# Reshaping an antibody against small nuclear ribonucleoprotein polypeptide A'

Our target is metazoan small nuclear ribonucleoprotein polypeptide A', a component of the spliceosome. The site we are looking at combines a glutamate-bearing helix with neighbouring strands and loops.

Here is the target: MVKLSAELIEQAAQYTNPVRDRELDLRGYKIPVLENLGATLDQFDTIDFSDNEIRKLDGFPLLKRLKTVLMNNNRIWERLGESLHTDRFNSKILI

And here is our starting antibody Fv: VH: EVQLVESGGGLVQPKGSLKLSCAASGFTFSDFTMNWVRQAPGKGLEWVARIRSKWFGYATYYADSVKDRFTISRDDSQSMLYLQMNNLKTEDTAMYYCVRQGRIGERVPDPDSPTYWGQGTLVTVSA VL: DIQMTQSTSSLSASLGDRVTISCRASQDIDLLLNWYQQKPDGTVKVLIYYSDKLQSGVPSRFSGSGSGTDYSLTISNLEQEDIATYFCQQLYSSSYTFGGGTKLEIK

Co-folded model of the target and the binder:
Amino acid sequence: MVKLSAELIEQAAQYTNPVRDRELDLRGYKIPVLENLGATLDQFDTIDFSDNEIRKLDGFPLLKRLKTVLMNNNRIWERLGESLHTDRFNSKILI
Amino acid sequence: EVQLVESGGGLVQPKGSLKLSCAASGFTFSDFTMNWVRQAPGKGLEWVARIRSKWFGYATYYADSVKDRFTISRDDSQSMLYLQMNNLKTEDTAMYYCVRQGRIGERVPDPDSPTYWGQGTLVTVSA
Amino acid sequence: DIQMTQSTSSLSASLGDRVTISCRASQDIDLLLNWYQQKPDGTVKVLIYYSDKLQSGVPSRFSGSGSGTDYSLTISNLEQEDIATYFCQQLYSSSYTFGGGTKLEIK
Repeated sequence: MVKLSAELIEQAAQYTNPVRDRELDLRGYKIPVLENLGATLDQFDTIDFSDNEIRKLDGFPLLKRLKTVLMNNNRIWERLGESLHTDRFNSKILI
Repeated sequence: EVQLVESGGGLVQPKGSLKLSCAASGFTFSDFTMNWVRQAPGKGLEWVARIRSKWFGYATYYADSVKDRFTISRDDSQSMLYLQMNNLKTEDTAMYYCVRQGRIGERVPDPDSPTYWGQGTLVTVSA
Repeated sequence: DIQMTQSTSSLSASLGDRVTISCRASQDIDLLLNWYQQKPDGTVKVLIYYSDKLQSGVPSRFSGSGSGTDYSLTISNLEQEDIATYFCQQLYSSSYTFGGGTKLEIK
């Protein structure tokens, strides 16, 4: 229902977590589609998309810094962890 | 504990210049988007400008009414927000507020959540 | 720019009343809307953020609702301290425009 806009990305909570990673919190917005992730400027090690309505793990630009994507409680029916060792972000998906 | 203290307001003639400052304390200034908002006497609130945090490239945005005359800037090392106002007009007369943009999310620490407003500094542009 | 319209500029009500203040955006703003209270002394604070989320420390008699272009602030059980002007603000576009404000007075 809610668009993942650059303005939502800017206004979401962000912090340095206990392991000194920069984390962006996009939990609980009812986001259906990953988009506009270039607006993060590749400045985050972790993005938490938990508790949304995301169906597909696409829409990632090249994000070299991004190491971890949390996707708990979304609408993804397929496990894509073994297929997500791509050149685009070298990340783990935790569902 | 969050404090935003504006200064630099005063009386200035049309076509003059003035630089406003906002001293921030009680939060990690470099992590926040900052705004200037103004209110002309007896009128409503008008958004003036904003500058994003370092994590979003310090991008700046301006209201059409002030574009090319005003410049928003920040000094994260001193936790200061600025508004350089050039070519001032009588319609720029207003109380100018420093505003910290609040955060959205379940894990936002309580002091980081609210949009926070300073008390304002008065700018009067009069011949 | 996205235009924000508060169609009621002034509202009178009695203590204990429920009042609703409306705000309409010129386009869909995806819940990126805040409500502010400005007291007569000029101080401003946020009441509601993200359309319907109550800011910590704000009384539960304040609530927000709406989606798309139409948003509302509701104050139930009106109290004397609620005399203020209420503004909506969209945070969806690059310019964060405000509504014109609704002044609330007690009869």

Every structure and binding effect we discuss is computed, and none is measured. Numbering runs sequentially along each chain, without an antibody scheme. Each design builds on, and is compared with, the current lead, initially this Fv.

## Heavy-chain p.Arg103His

We begin in CDR-H3, where this arginine rests against target Ala13 and Gln14 and hydrogen-bonds to the latter's backbone. The histidine variant's predicted grip is tighter than before. Its ring lies against target Ala12 and Ala13, whose small side chains may suit a compact partner. This becomes the current lead.

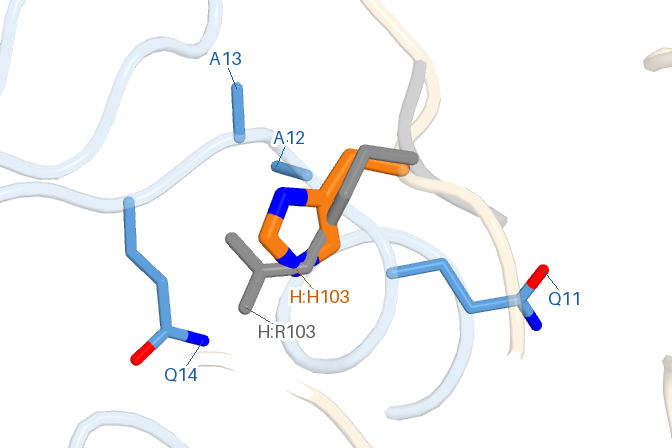
Heavy-chain p.Arg103His beside target Ala12, Ala13 and Gln14, with the old side chain gray, the new orange and the target blue. These views use one predicted model apiece and draw its polar contacts as dashes; the discussion ignores those that don't recur across predictions.

## Heavy-chain p.Val108Met/p.Asp112Asn and light-chain p.Leu32Phe

Neither heavy-chain residue has a steady target contact, and the CDR-L1 leucine only grazes target Glu7, Leu8 and Gln11. Upon these replacements, the complex is predicted to form more readily. The phenylalanine settles against those helix residues, heavy-chain Met108 reaches target Ala13, and the asparagine stays clear. Fuller packing may explain the gain, though we cannot credit any single replacement. We carry all three forward.

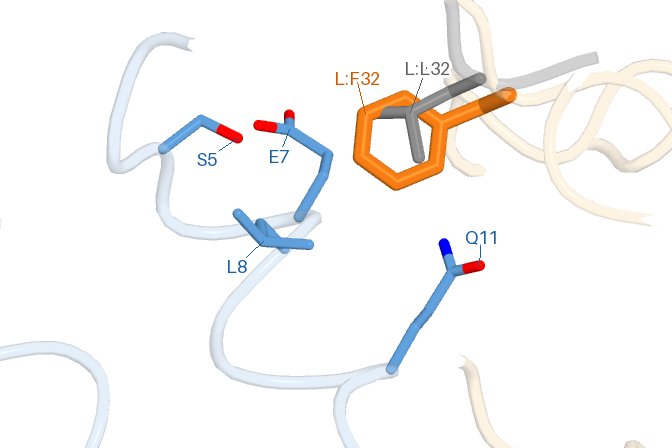
Light-chain p.Leu32Phe beside target Glu7, Leu8 and Gln11.

## Heavy-chain p.Trp55Asn/p.Ile104Tyr/p.Gly105Ala

The CDR-H2 tryptophan lies against target Arg22 and Gln43. In CDR-H3, the isoleucine's backbone bonds to target Gln11, Ala13 and Tyr29, and the glycine brushes the latter two. Predicted affinity decreases relative to the current lead, which we keep. The asparagine hydrogen-bonds to the tryptophan's former partners, but the tyrosine lacks the bond to target Ala13. That loss, or the missing indole, may contribute.

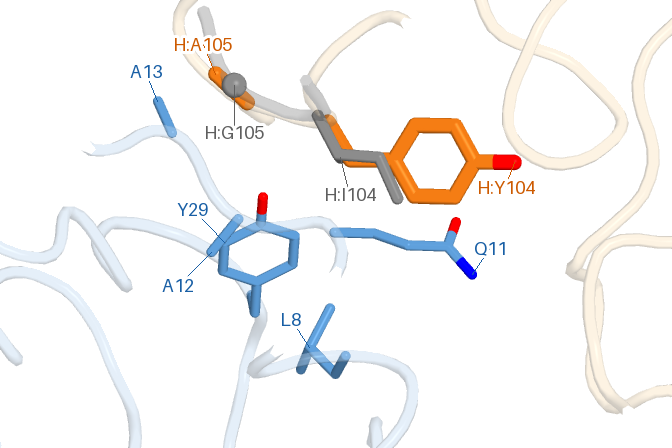
Heavy-chain p.Ile104Tyr/p.Gly105Ala beside target Gln11, Ala13 and Tyr29.

## Heavy-chain p.Arg50His

This CDR-H2 arginine only skims target Glu10. The computed outcome for engagement is essentially no change. Histidine makes no lasting contact, so apparently little is given up. Arginine stays.

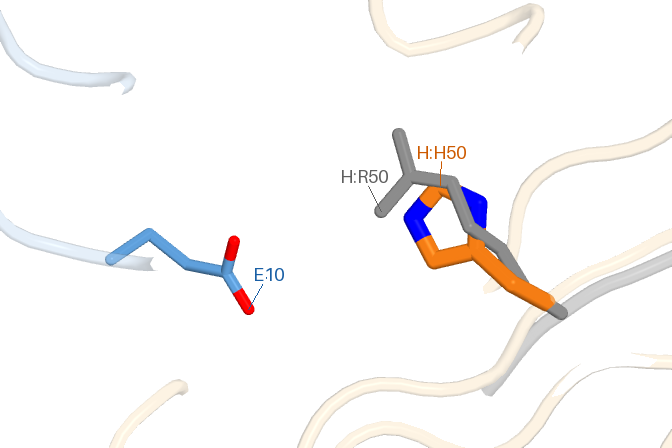
Heavy-chain p.Arg50His near target Glu10.

## Heavy-chain p.Ile104Leu

Besides making its backbone bonds, this isoleucine leans on target Gln11 and Tyr29. With leucine, the binder is predicted to hold about as firmly. Contact with target Tyr29 fades, but the bonds to target Gln11 and Ala13 survive, suggesting that a similar aliphatic shape suffices. We keep isoleucine.

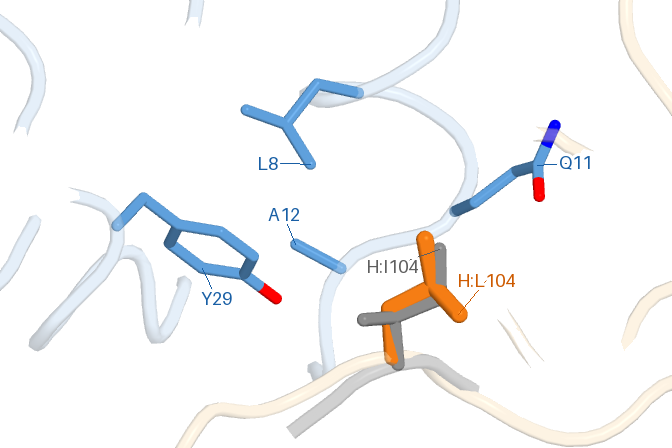
Heavy-chain p.Ile104Leu beside target Leu8, Gln11 and Tyr29.

## Light-chain p.Phe32Tyr

The phenylalanine covers target Glu7, Leu8 and Gln11. The tyrosine variant's modelled grip is far looser. Packing against target Leu8 gives way to a hydrogen bond with its backbone, and heavy-chain Ile104 loses its bond to target Ala13. Accommodating the hydroxyl probably disturbs the fit, and phenylalanine stays.

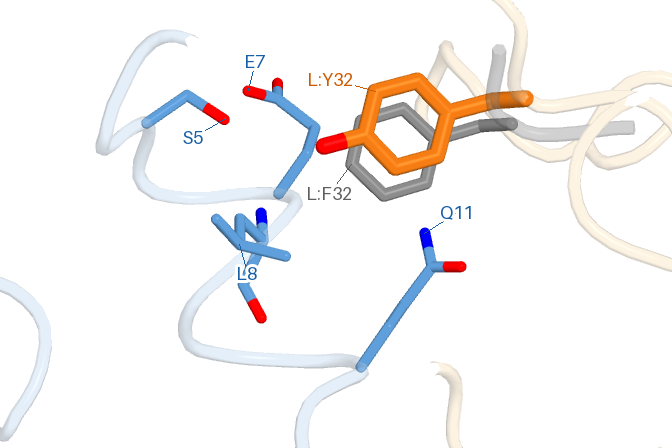
Light-chain p.Phe32Tyr beside target Glu7, Leu8 and Gln11.

## Heavy-chain p.Arg107Tyr

This CDR-H3 arginine forms a salt bridge with target Asp51 but also contacts the like-charged target Arg27. Upon replacement, the complex is expected to form about as readily. Tyrosine lies along target Arg27, Gly28 and Asp51, hydrogen-bonding to the aspartate. Losing both an attraction and a repulsion may balance out. We keep arginine.

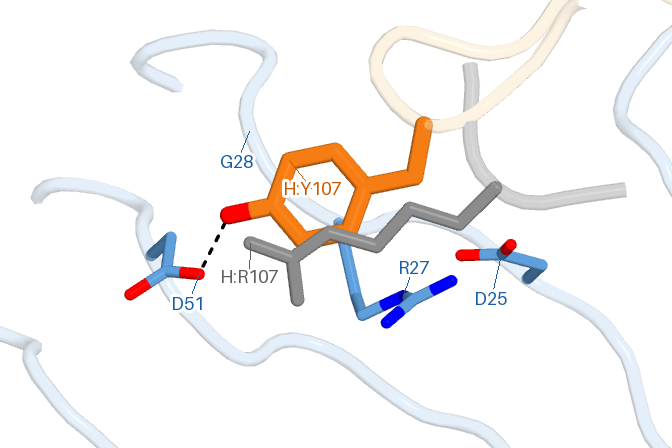
Heavy-chain p.Arg107Tyr beside target Arg27, Gly28 and Asp51.

## Light-chain p.Phe32Arg

We return to the ring over target Glu7, Leu8 and Gln11. With arginine there, predicted affinity falls far below the current lead's. Arginine hydrogen-bonds to target Ser5 and the backbone of target Lys3, but retains packing only with target Leu8. These polar bonds seem poor compensation for a nonpolar face, and we discard the design.

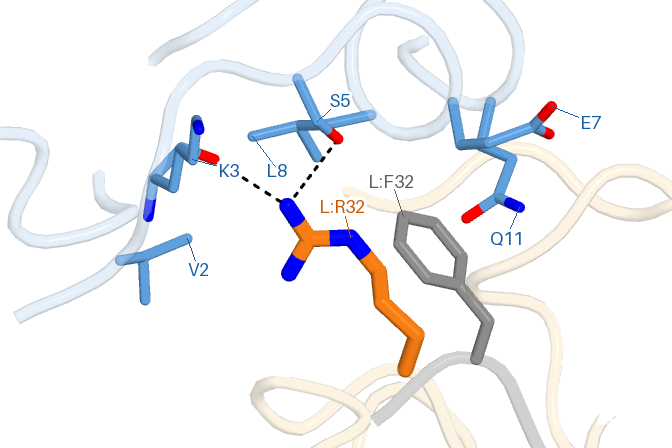
Light-chain p.Phe32Arg beside target Lys3, Ser5 and Leu8.

## Heavy-chain p.Ile104Thr

Recall that this isoleucine sits against target Gln11 and Tyr29. The predicted outcome for engagement is a large loss. Threonine still touches both, but the backbone bond to target Ala13 disappears. A smaller, polar side chain may seat the loop less well, and isoleucine remains.

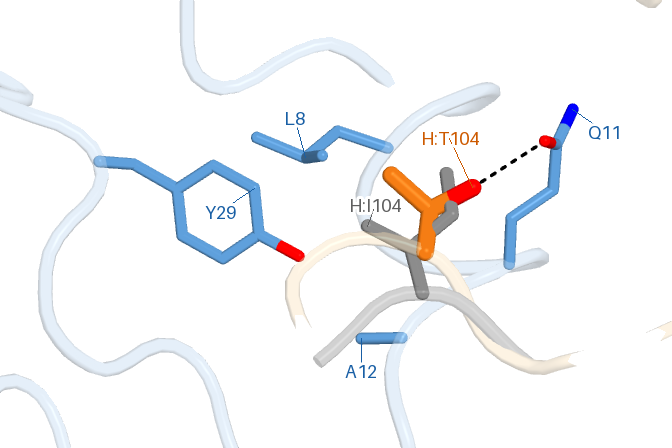
Heavy-chain p.Ile104Thr beside target Leu8, Gln11 and Tyr29.

## Heavy-chain p.Ser53Asn

This CDR-H2 serine hardly reaches target Gln14, on a strand. With asparagine, the binder is predicted to hold more firmly. A hydrogen bond to that glutamine appears, plausibly because the slightly longer amide spans the gap. This becomes the current lead.

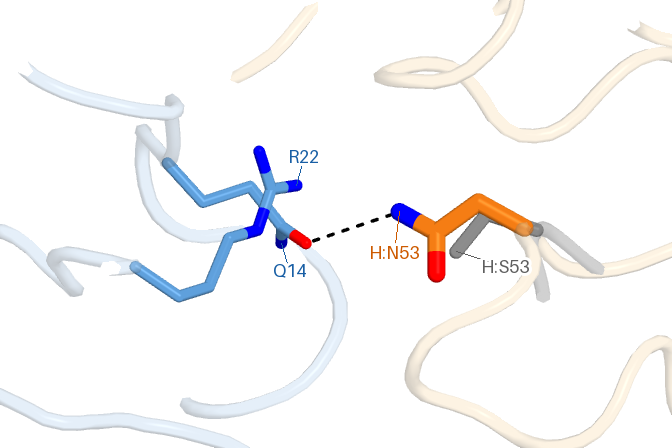
Heavy-chain p.Ser53Asn beside target Gln14 and Arg22.

## Heavy-chain p.Arg50Gln

In the current lead, this arginine has no persistent target contact. The glutamine variant's computed grip is much looser. Glutamine grazes target Gln11, and the pose shifts, costing packing at target Glu7 and Glu10 and the backbone bond to target Ala13. Perhaps arginine supports the pose indirectly, in a way histidine can mimic and glutamine cannot. We retain it.

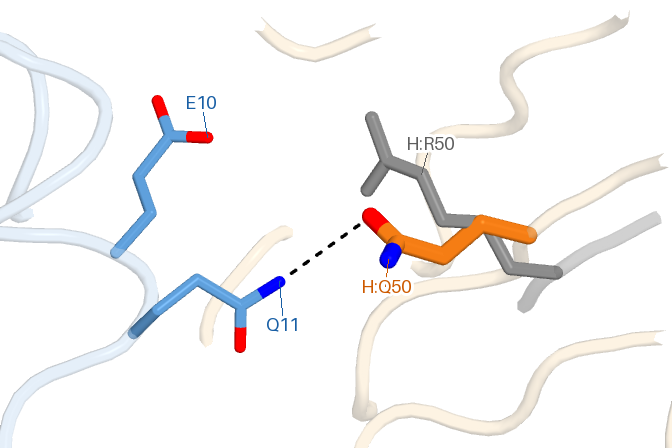
Heavy-chain p.Arg50Gln near target Glu10 and Gln11.

## Heavy-chain p.Pro109Phe

This CDR-H3 proline has no regular partner on the target. Upon replacement, the complex is predicted to form about as readily. Phenylalanine finds no partner either, which probably explains the indifference. Proline stays.

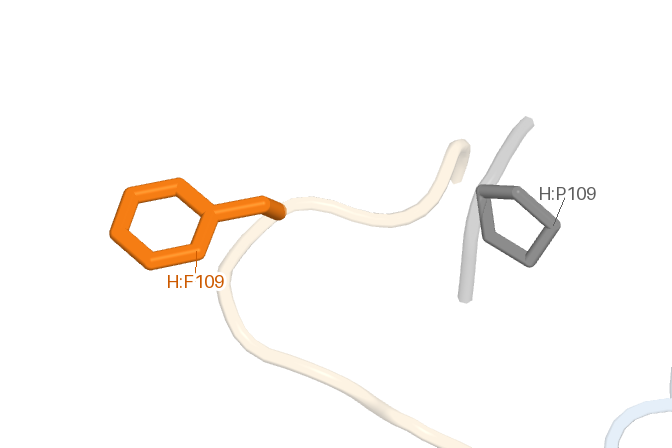
Heavy-chain p.Pro109Phe, with the old binder laid onto the new pose and no target residue close enough to draw.

## Heavy-chain p.Asn53Arg

Here we replace the asparagine that hydrogen-bonds to target Gln14. Modelled affinity drops sharply relative to the current lead. Arginine lies against that glutamine and bonds instead to the backbone of target Glu10. It seems too long to reproduce the original bond, and we keep asparagine.

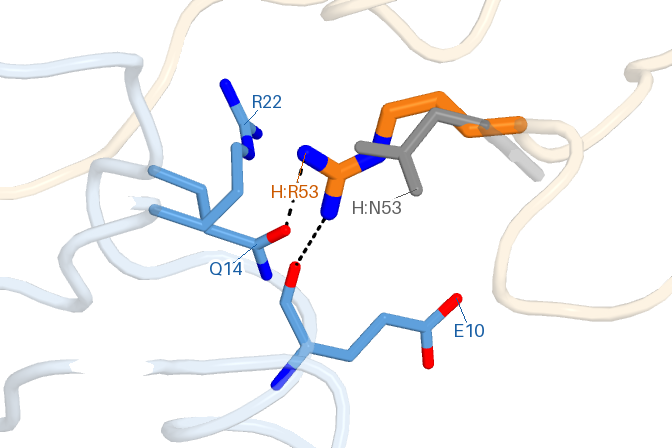
Heavy-chain p.Asn53Arg beside target Glu10 and Gln14.

## Heavy-chain p.Ile104Phe

The isoleucine now nestles against target Leu8 and Gln11. The expected outcome for engagement is a large loss. Phenylalanine keeps the backbone bonds but loses the packing with target Leu8, while the salt bridge from heavy-chain Asp31 to target Arg22 breaks. The ring may be too bulky for this spot. Isoleucine stays.

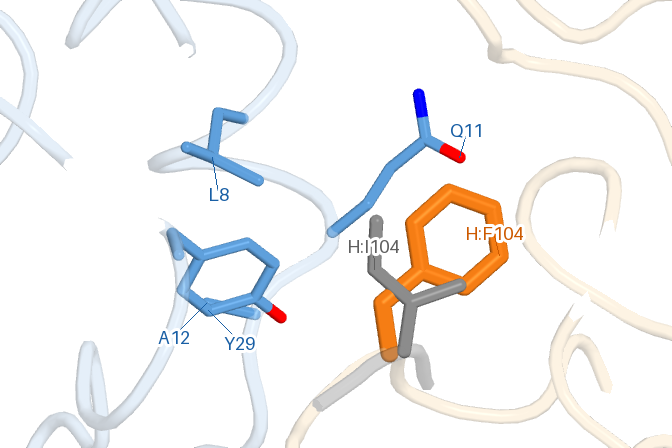
Heavy-chain p.Ile104Phe beside target Leu8, Gln11 and Tyr29.

## Heavy-chain p.Gly105Ser

This glycine's backbone hydrogen-bonds to target Tyr29. With serine, the binder is predicted to hold about as firmly. Serine only brushes target Ala13, Asp25 and Tyr29, so the lost bond seems to matter little. We stay with glycine.

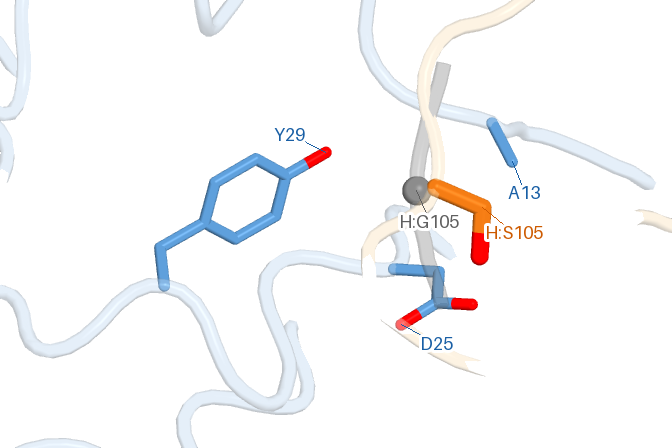
Heavy-chain p.Gly105Ser beside target Ala13, Asp25 and Tyr29.

## Heavy-chain p.Gly57Asn and light-chain p.Leu31Ile/p.Tyr96Arg

The glycine and leucine lack steady target contacts, and the CDR-L3 tyrosine skims target Gln11. This variant's predicted grip is looser than before. The arginine forms salt bridges with target Glu7 and Glu10, while the other new residues make only glancing contact. However, light-chain Phe32 and Tyr92 both lose their packing against target Glu7. That may outweigh the charge pairing, although we cannot separate the replacements. None is kept.

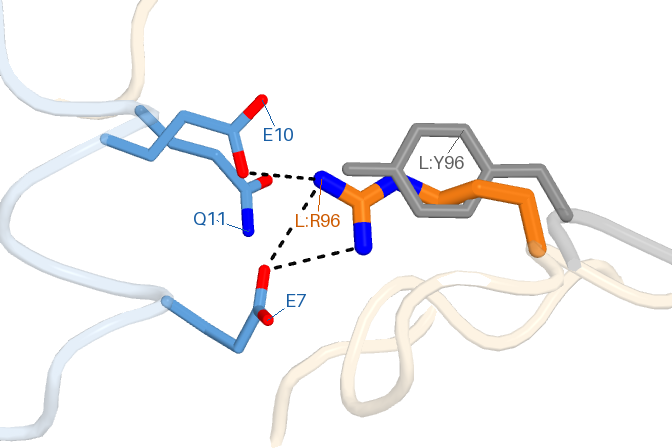
Light-chain p.Tyr96Arg beside target Glu7, Glu10 and Gln11.

## Heavy-chain p.Arg50Glu

This arginine, remember, has no steady target partner. Upon replacement with glutamate, the complex is predicted to form far less readily. No reliable pose emerges, so contacts cannot explain the result. Repulsion from target Glu7 and Glu10 is plausible, but the loss with neutral glutamine suggests more is involved. Arginine remains.

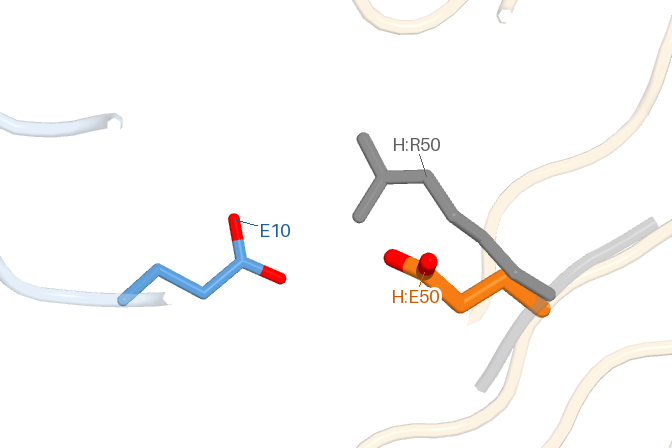
Heavy-chain p.Arg50Glu near target Glu10, with the variant laid onto the earlier design's pose.

## Heavy-chain p.Phe56Tyr/p.Gly102Thr/p.His103Arg

The CDR-H2 phenylalanine contacts target Ile9, Glu10 and Phe44, the glycine grazes target Gln11, and the histidine covers target Ala12 and Ala13. Predicted affinity decreases greatly relative to the current lead. Tyrosine trades packing against target Ile9 for a bond to its backbone, threonine makes no steady contact, and arginine leaves target Ala12 for the backbone of target Gln14. Undoing the earlier histidine gain may contribute, but the effects are entangled. We keep none.

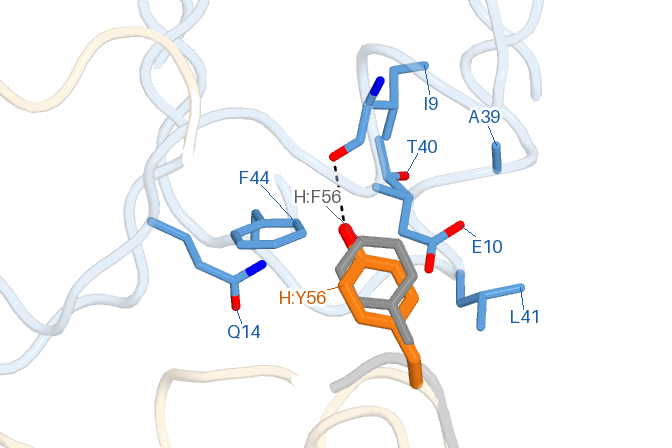
Heavy-chain p.Phe56Tyr beside target Ile9, Glu10, Leu41 and Phe44.

## Heavy-chain p.Ser53Asn/p.Arg103His/p.Val108Met/p.Asp112Asn and light-chain p.Leu32Phe

These retained replacements give our best design, predicted to bind far better than the starting Fv: VH: EVQLVESGGGLVQPKGSLKLSCAASGFTFSDFTMNWVRQAPGKGLEWVARIRNKWFGYATYYADSVKDRFTISRDDSQSMLYLQMNNLKTEDTAMYYCVRQGHIGERMPDPNSPTYWGQGTLVTVSA VL: DIQMTQSTSSLSASLGDRVTISCRASQDIDLFLNWYQQKPDGTVKVLIYYSDKLQSGVPSRFSGSGSGTDYSLTISNLEQEDIATYFCQQLYSSSYTFGGGTKLEIK

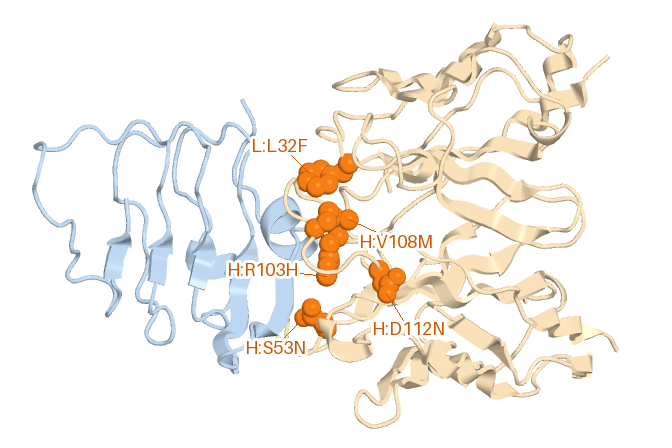
The whole final complex, with the target pale blue, the binder pale orange and the replaced side chains as orange spheres.

So what does this target want? Around target Leu8 and Gln11, the predictions favor a nonpolar ring at light-chain 32 and isoleucine or leucine at heavy-chain 104, whose backbone bonds to target Gln11 and Ala13. They favor histidine at heavy-chain 103 over the target's alanines, and a short amide at heavy-chain 53 for target Gln14.

The modelled interface also rests on aromatic heavy-chain Trp55 and Phe56, and on salt bridges from heavy-chain Asp31 and Arg52 to target Arg22 and Glu10 respectively, though none of these is varied alone.

The predictions argue against tyrosine or arginine at light-chain 32, polar or aromatic residues at heavy-chain 104, arginine at heavy-chain 53, and glutamine or glutamate in place of heavy-chain Arg50. More broadly, they favor new polar bonds where these leave the packing against the helix intact.